# Tuning a minibinder against dihydroneopterin aldolase

The binder covers a patch of Campylobacteraceae dihydroneopterin aldolase formed by a short helix, its flanking loops, nearby strand residues and a loop from later in the chain. This surface mixes hydrophobic side chains with charged ones, most of them acidic.

Target sequence: MISVFIENLEFETIIGLLDFERIEKQKITVQAEFRAKEFVDYAKTCEFIQAKFDKKKFGTVESALEYFKTKFKKKFPTLEYFYMKISKVDIIPNAIVGAKIQKFY

Starting design, a helical minibinder of 94 residues: MSQERAAEVVAEEKEPIKKKAIEAGKKDFTREEIERSVDIAAEIIAEDASMADRSNKAFMEAIKRKMPGGKVSPKAFRFLRVIARLFLRAIEAR

Predicted structure:
């Protein structure tokens, strides 16, 4: 089965629980992978991800991962595999940090 | 915009940005730490406004030039980056 993937989707968003993280956007990167029978339009999927980050202003990377897991299973009911990794690239001088979720349906 | 003009904007915006930084940072830093962070970020951006968006490595090097021998926690690094970007946004708005 073919996987559709997004590699290094980069944009700025409000993310984090610290008060000073709520007043200025941080750069993140998103990686994702989808295995589904439906057509997964990677361009529209990139737009959807960015739009939801902009709207939701997630407090934690973990809550964003759970949100997208739920949303993408609804969007693609035949989804057999979902992967997403959200990386904060601006916050530790010598590391990239973040979280990821992997789900087999 | 010239870097001389950017330095003028930094000087003009320092008090408004300091007020924002105090309010946003007061749970995590002392008043003295916040004011020092504003001073450092102001100096960095007055010298080179593009530093606000440069790599973590380049920005840390700029911080260390202003704080020889100082230690910068990850939380302080994030805060300095936020303040630097506030100065950059002020420059861009002119």
């Amino acid at each position: 089965m073919i996987s559709v993937f997004i590699e290094n989707l980069e944009f700025e968003t409000i993310i984090g629980l610290l008060d000073f993280e709520r007043i200025e956007k941080q750069k993140i990167t998103v990686q994702a992978e989808f295995r589904a029978k439906e057509f997964v339009d990677y361009a529209k999927t990139c737009e959807f991800i960015q739009a939801k980050f902009d709207k939701k202003k997630f407090g934690t990377v973990e809550s964003a991962l759970e949100y997208f897991k739920t949303k993408f299973k609804k969007k693609f009911p035949t989804l057999e595999y979902f992967y997403m990794k959200i990386s904060k690239v601006d916050i530790i001088p010598n590391a990239i940090v973040g979280a990821k979720i992997q789900k087999f349906y | 915009m010239s870097q001389e003009r950017a330095a003028e904007v930094v000087a003009e915006e320092k008090e408004p940005i300091k007020k924002k930084a105090i309010e946003a940072g007061k749970k995590d830093f002392t008043r003295e730490e916040i004011e020092r962070s504003v001073d450092i970020a102001a100096e960095i951006i007055a010298e080179d406004a593009s530093m606000a968006d440069r790599s973590n490595k380049a920005f840390m090097e700029a911080i260390k030039r202003k704080m020889p021998g100082g230690k910068v926690s990850p939380k302080a690094f994030r805060f300095l980056r936020v303040i630097a970007r506030l100065f950059l946004r002020a420059i861009e708005a002119r």

Every structure and every effect on binding here is a computed estimate, presumably a sensible one, and none has been measured.

## Design 1: A24→V

Problem: Binder A24 lies in helix 1. What happens when it grows to valine?

Solution: Predicted binding is essentially unchanged, so alanine stays. Both residues touch target F20 and I23 and form a backbone hydrogen bond with F20. Valine also reaches target D19, to no evident benefit.

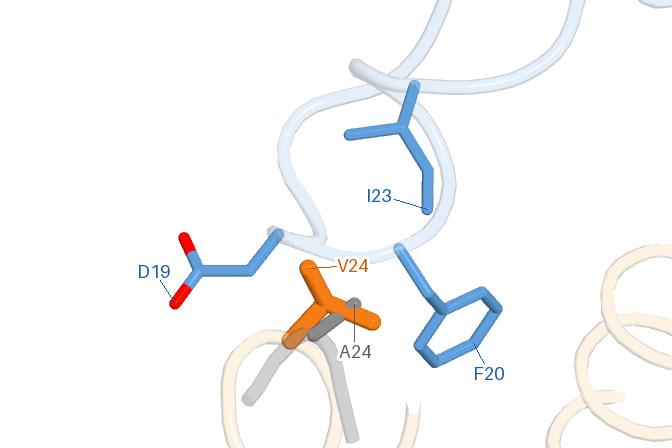
A24→V beside target D19, F20 and I23, with the old side chain gray, the new one orange and target residues blue. Each close-up shows one of several predicted models, with close polar atoms joined by dashes; a bond that most other predictions lack is treated as absent in the text.

## Design 2: P74→I

Problem: How does isoleucine fare in place of binder P74 in helix 5?

Solution: The prediction comes out about level, and proline stays. Proline only grazes target I91 and I92; isoleucine brushes these and P93 just as lightly, suggesting a peripheral position.

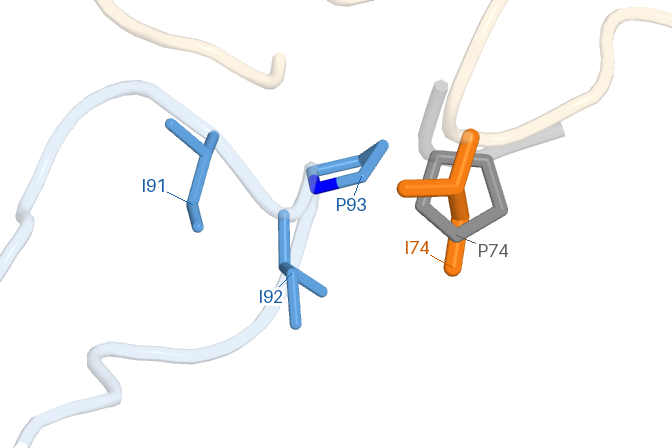
P74→I near target I91, I92 and P93.

## Design 3: R78→N

Problem: What follows when binder R78, in helix 5, becomes a short, neutral asparagine?

Solution: The modelled interface improves, and N78 is carried forward. Arginine forms a salt bridge with target E21 but sits near the positive target K88. Asparagine keeps the contacts with target F20 and I91 and hydrogen-bonds to E21. Relief from repulsion may outweigh the lost salt bridge.

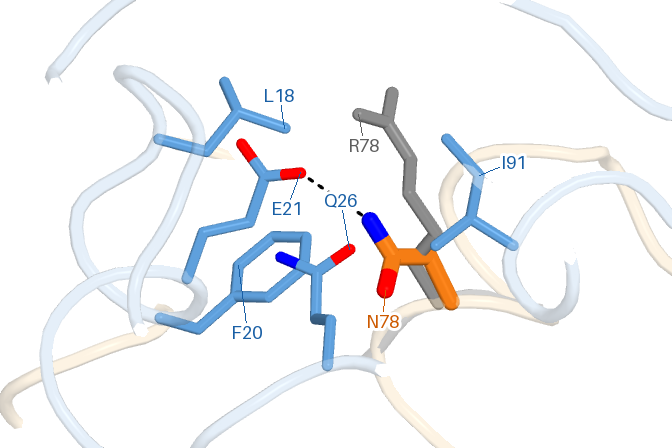
R78→N among target L18, F20, E21, Q26 and I91.

## Design 4: K75→L

Problem: Binder K75, also in helix 5, becomes leucine. How does the prediction respond?

Solution: This design comes out ahead and becomes the best design so far. Lysine touches target L18 and F20, whereas leucine touches only F20, so the contacts alone do not explain the gain. An uncharged side chain may better suit this hydrophobic spot.

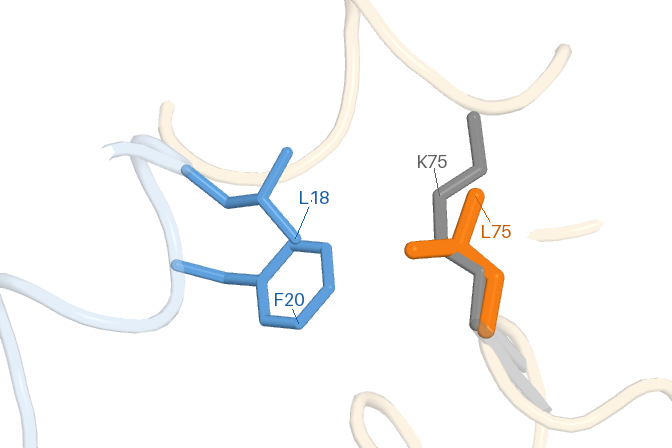
K75→L next to target L18 and F20.

## Design 5: N78→D

Problem: What does a negative charge do at binder position 78 in helix 5?

Solution: Predicted binding is weaker, so asparagine remains. Both side chains rest against target F20 and I91, but aspartate brings its charge close to target E21. Repulsion is the likely cost, even though binder R81 gains a salt bridge with target D90. Of the residues tried here, the neutral one fares best.

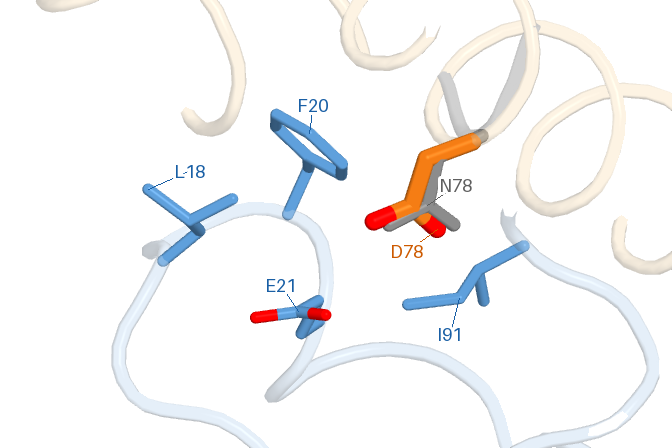
N78→D with target L18, F20, E21 and I91.

## Design 6: A24→R and K27→V

Problem: Binder A24 in helix 1 becomes arginine, and binder K27 in the following loop becomes valine. What is the combined effect?

Solution: The pair is expected to hurt badly and is dropped. Beforehand, alanine nestles against target F20 and I23, and lysine forms a salt bridge with target D19. Afterwards the binder cannot be placed reliably, so its new contacts are unknown. Crowding by arginine, removal of the lysine's charge or both could be responsible.

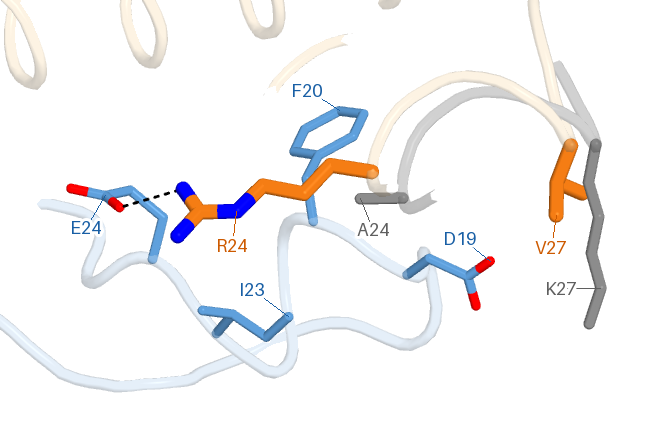
A24→R and K27→V with target D19, F20, I23 and E24.

## Design 7: F77→Y

Problem: Tyrosine adds a hydroxyl to binder F77 in helix 5. Does it matter?

Solution: The modelled interaction holds steady, and phenylalanine is retained. Either ring lies against target I91, I92 and P93, so the shared aromatic surface is probably what counts. A new contact between binder R81 and target D90 brings no clear advantage.

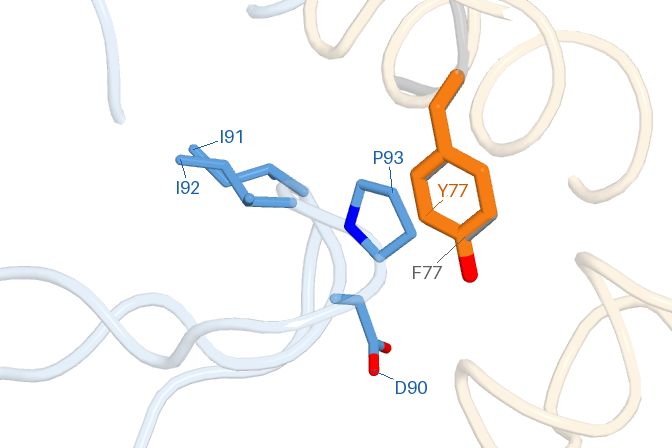
F77→Y beside target D90, I91, I92 and P93.

## Design 8: N56→W

Problem: How does the design fare with tryptophan replacing binder N56 in helix 4?

Solution: It falls far behind in the prediction, and N56 stays. Asparagine hydrogen-bonds to the backbone of target V89 and I92 while touching D90 and P93. Tryptophan loses those bonds and meets target P93 and N94. Among other shifts, binder R85 trades its salt bridge with target D90 for one with E12. The large ring apparently cannot replace a small amide fitted to the loop's backbone.

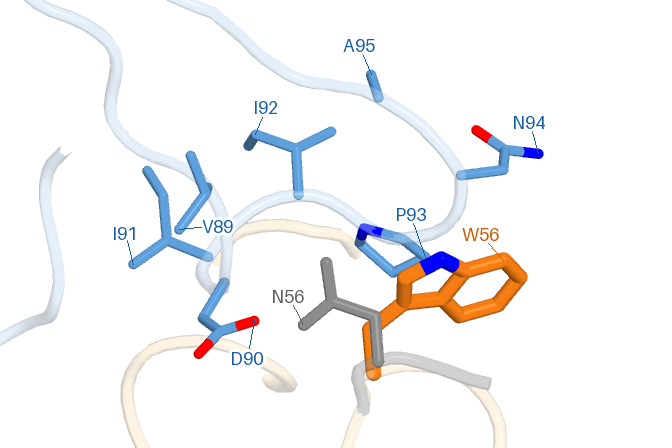
N56→W along the target stretch from V89 to A95.

## Design 9: R81→K and R85→P

Problem: In binder helix 5, R81 becomes lysine and R85 becomes proline. What happens?

Solution: The modelled interface deteriorates sharply, and neither mutation is kept. Lysine forms a salt bridge with target D90, which R81 only skims. Proline still touches target E24 but loses the bridge from R85 to target D90. Proline also tends to disrupt helices, making it the likelier culprit, although the mutations are not tested separately.

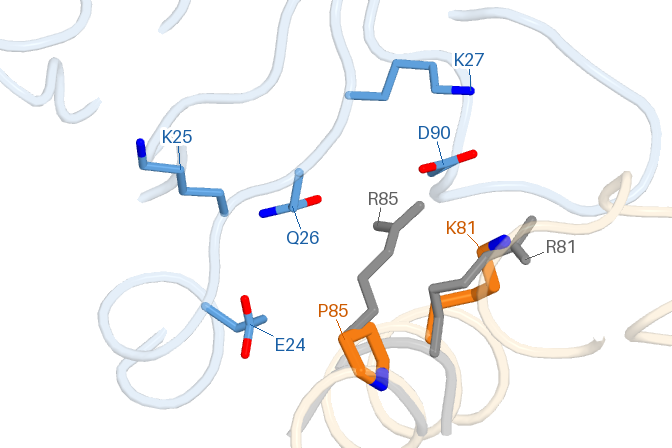
R85→P and R81→K with target E24, K25, Q26, K27 and D90.

## Design 10: L86→N

Problem: What comes of swapping binder L86, in helix 5, for polar asparagine?

Solution: Predicted binding is much weaker, so leucine stays. Leucine makes only glancing contact with target I23 and E24, yet with asparagine no dependable bound arrangement emerges. Such light contact does not explain the loss; leucine may instead support the binder's own fold.

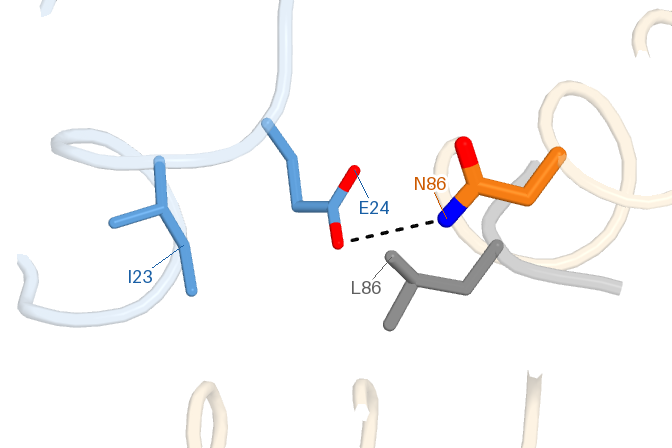
L86→N near target I23 and E24.

## Design 11: N56→F

Problem: How does phenylalanine compare with asparagine at binder position 56 in helix 4?

Solution: The modelled interaction gets far weaker, and asparagine again remains. Phenylalanine touches target D90, I92 and P93 and makes a backbone hydrogen bond to D90, but the bonds to the backbone of target V89 and I92 disappear. Binder F77 and N78 also lose contacts with this loop. As with tryptophan, bulk seems a poor substitute for the amide's hydrogen bonds.

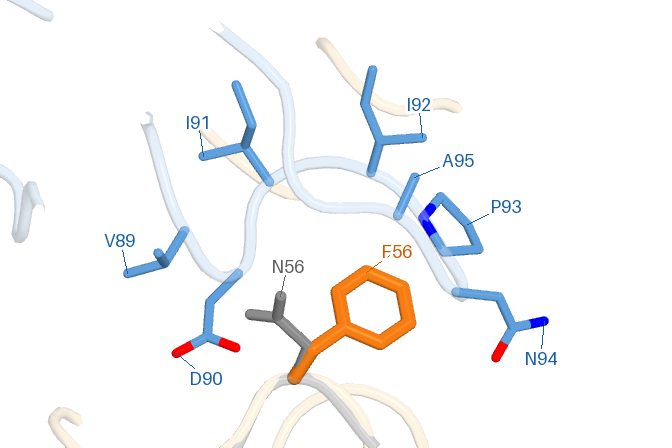
N56→F along the target stretch from V89 to A95.

## Design 12: D28→Y and D53→E

Problem: Binder D28, in a loop, becomes tyrosine, while binder D53 in helix 3 becomes glutamate. What is the result?

Solution: The pair is expected to help, and both mutations join the best design so far. Where D28 touches only target F20, tyrosine spreads across L18, D19 and F20 and hydrogen-bonds to the backbone of D19. Position 53 remains near the like-charged target E12. Elsewhere, binder L75 reaches target L18 and binder R81 forms a salt bridge with target D90, while binder A24 loses its backbone hydrogen bond. Tyrosine's broader contact is a plausible cause, but no design isolates it.

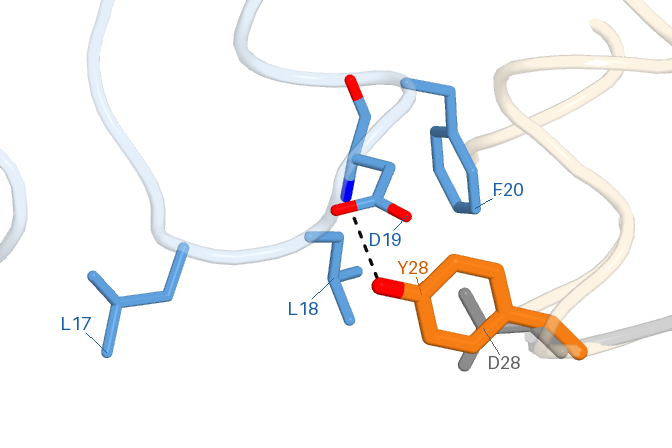
D28→Y beside target L17, L18, D19 and F20.

## Design 13: F79→I and V82→I

Problem: What if binder F79 and V82, both in helix 5, become isoleucine?

Solution: This design comes out behind in the prediction and is set aside. Both original residues touch target F20. I79 still does, but I82 shifts to target I23, E24 and Q26. Despite some gains elsewhere, binder R81 loses its salt bridge with target D90, and binder R85 approaches the positive target K27. A poorer fit around target F20 may contribute, though neither mutation can be singled out.

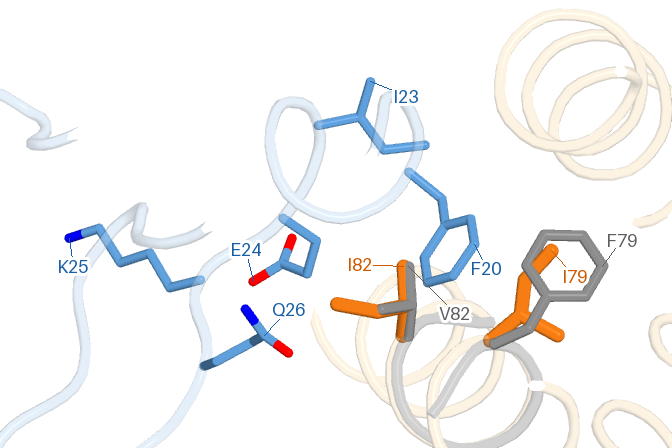
V82→I and F79→I with target F20, I23, E24, K25 and Q26.

## Design 14: M60→R and R81→L

Problem: Binder M60 in helix 4 becomes arginine, and binder R81 in helix 5 becomes leucine. How does this play out?

Solution: Predicted binding weakens greatly, and both mutations are discarded. Arginine, like methionine, meets target P93, but brings a charge to a nonpolar ring. Leucine still touches target D90 but cannot keep the salt bridge. Either change could account for the loss.

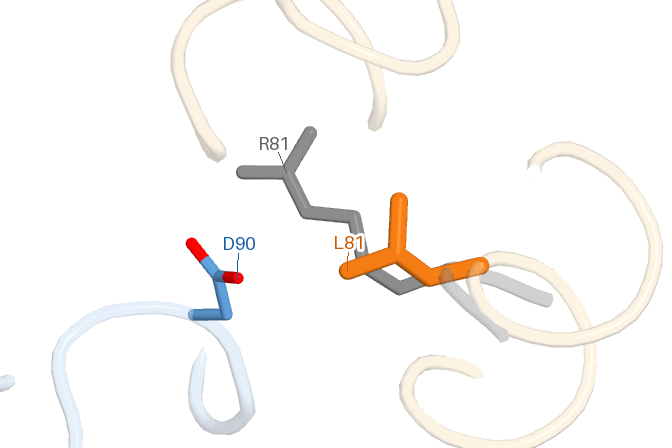
R81→L next to target D90.

## Design 15: F77→Y

Problem: With Y28 and E53 now in the binder, what does tyrosine do at position 77 in helix 5?

Solution: Again the prediction hardly moves, and phenylalanine stays. The ring keeps its contacts with target I91, I92 and P93. Binder R85 loses its salt bridge with target D90, suggesting that this bridge is not essential on its own.

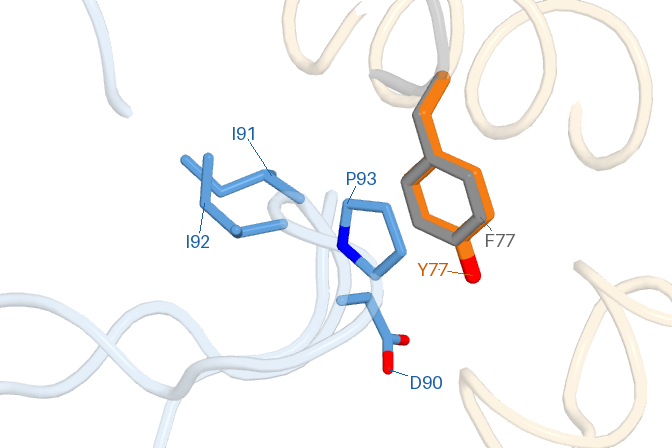
F77→Y with target D90, I91, I92 and P93.

## Design 16: A24→Y and F77→R

Problem: What happens with tyrosine at binder position 24 in helix 1 and arginine at 77 in helix 5?

Solution: The modelled interface deteriorates severely, so neither is adopted. Tyrosine adds target D19 to alanine's contacts, much as valine does. Arginine hydrogen-bonds to the backbone of target I91 and still touches P93, but gives up the ring's snug fit against I91 and I92. Binder N56 also exchanges its bonds to target V89 and I92 for one to D90. Losing the ring may unsettle the hold on this loop, though tyrosine's bulk could contribute.

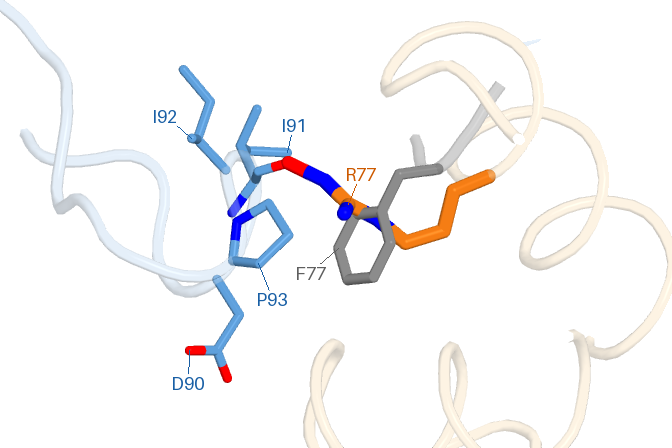
F77→R beside target D90, I91, I92 and P93.

## The final design

The best design overall is design 12, which carries D28→Y, D53→E, K75→L and R78→N. Its predicted binding is much stronger than that of the start, and its interface is modelled with confidence.

Final sequence: MSQERAAEVVAEEKEPIKKKAIEAGKKYFTREEIERSVDIAAEIIAEDASMAERSNKAFMEAIKRKMPGGKVSPLAFNFLRVIARLFLRAIEAR

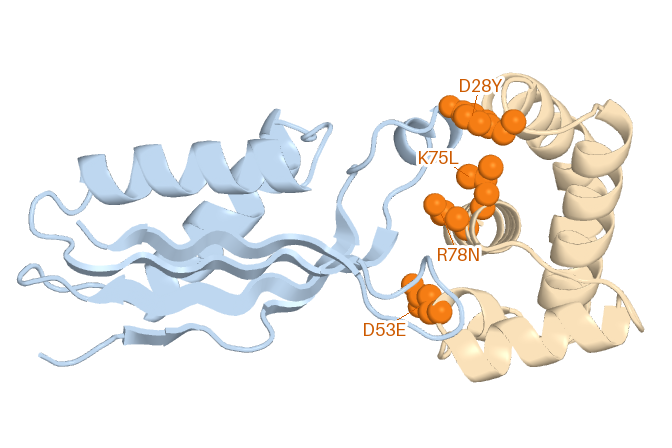
The whole final complex, with the target pale blue, the binder pale orange and side chains that differ from the start as orange spheres.

## What this target wants from a binder

The predictions favor a largely hydrophobic cradle around target F20, formed by binder A24, Y28, L75, F79 and V82, although Y28 is tested only alongside E53. At binder position 78, near oppositely charged target E21 and K88, they prefer neutral asparagine to arginine or aspartate.

On the target loop from V89 to P93, they favor a small hydrogen-bonding amide at binder position 56 and an aromatic ring at 77, where phenylalanine and tyrosine do about equally well. Binder M60 adds a nonpolar contact. Positive side chains meet the surrounding acids: binder K27 pairs with target D19, binder R81 and R85 with target D90, and binder R89 with target E12 and E24.

Within the binder, the predictions argue against large aromatics at 56, an acid at 78 and polar asparagine at 86. Less certainly, because the evidence comes from paired mutations, they also disfavor proline at 85, arginine at 24, 60 or 77, isoleucines at 79 and 82, and removing the positive charge at 27 or 81.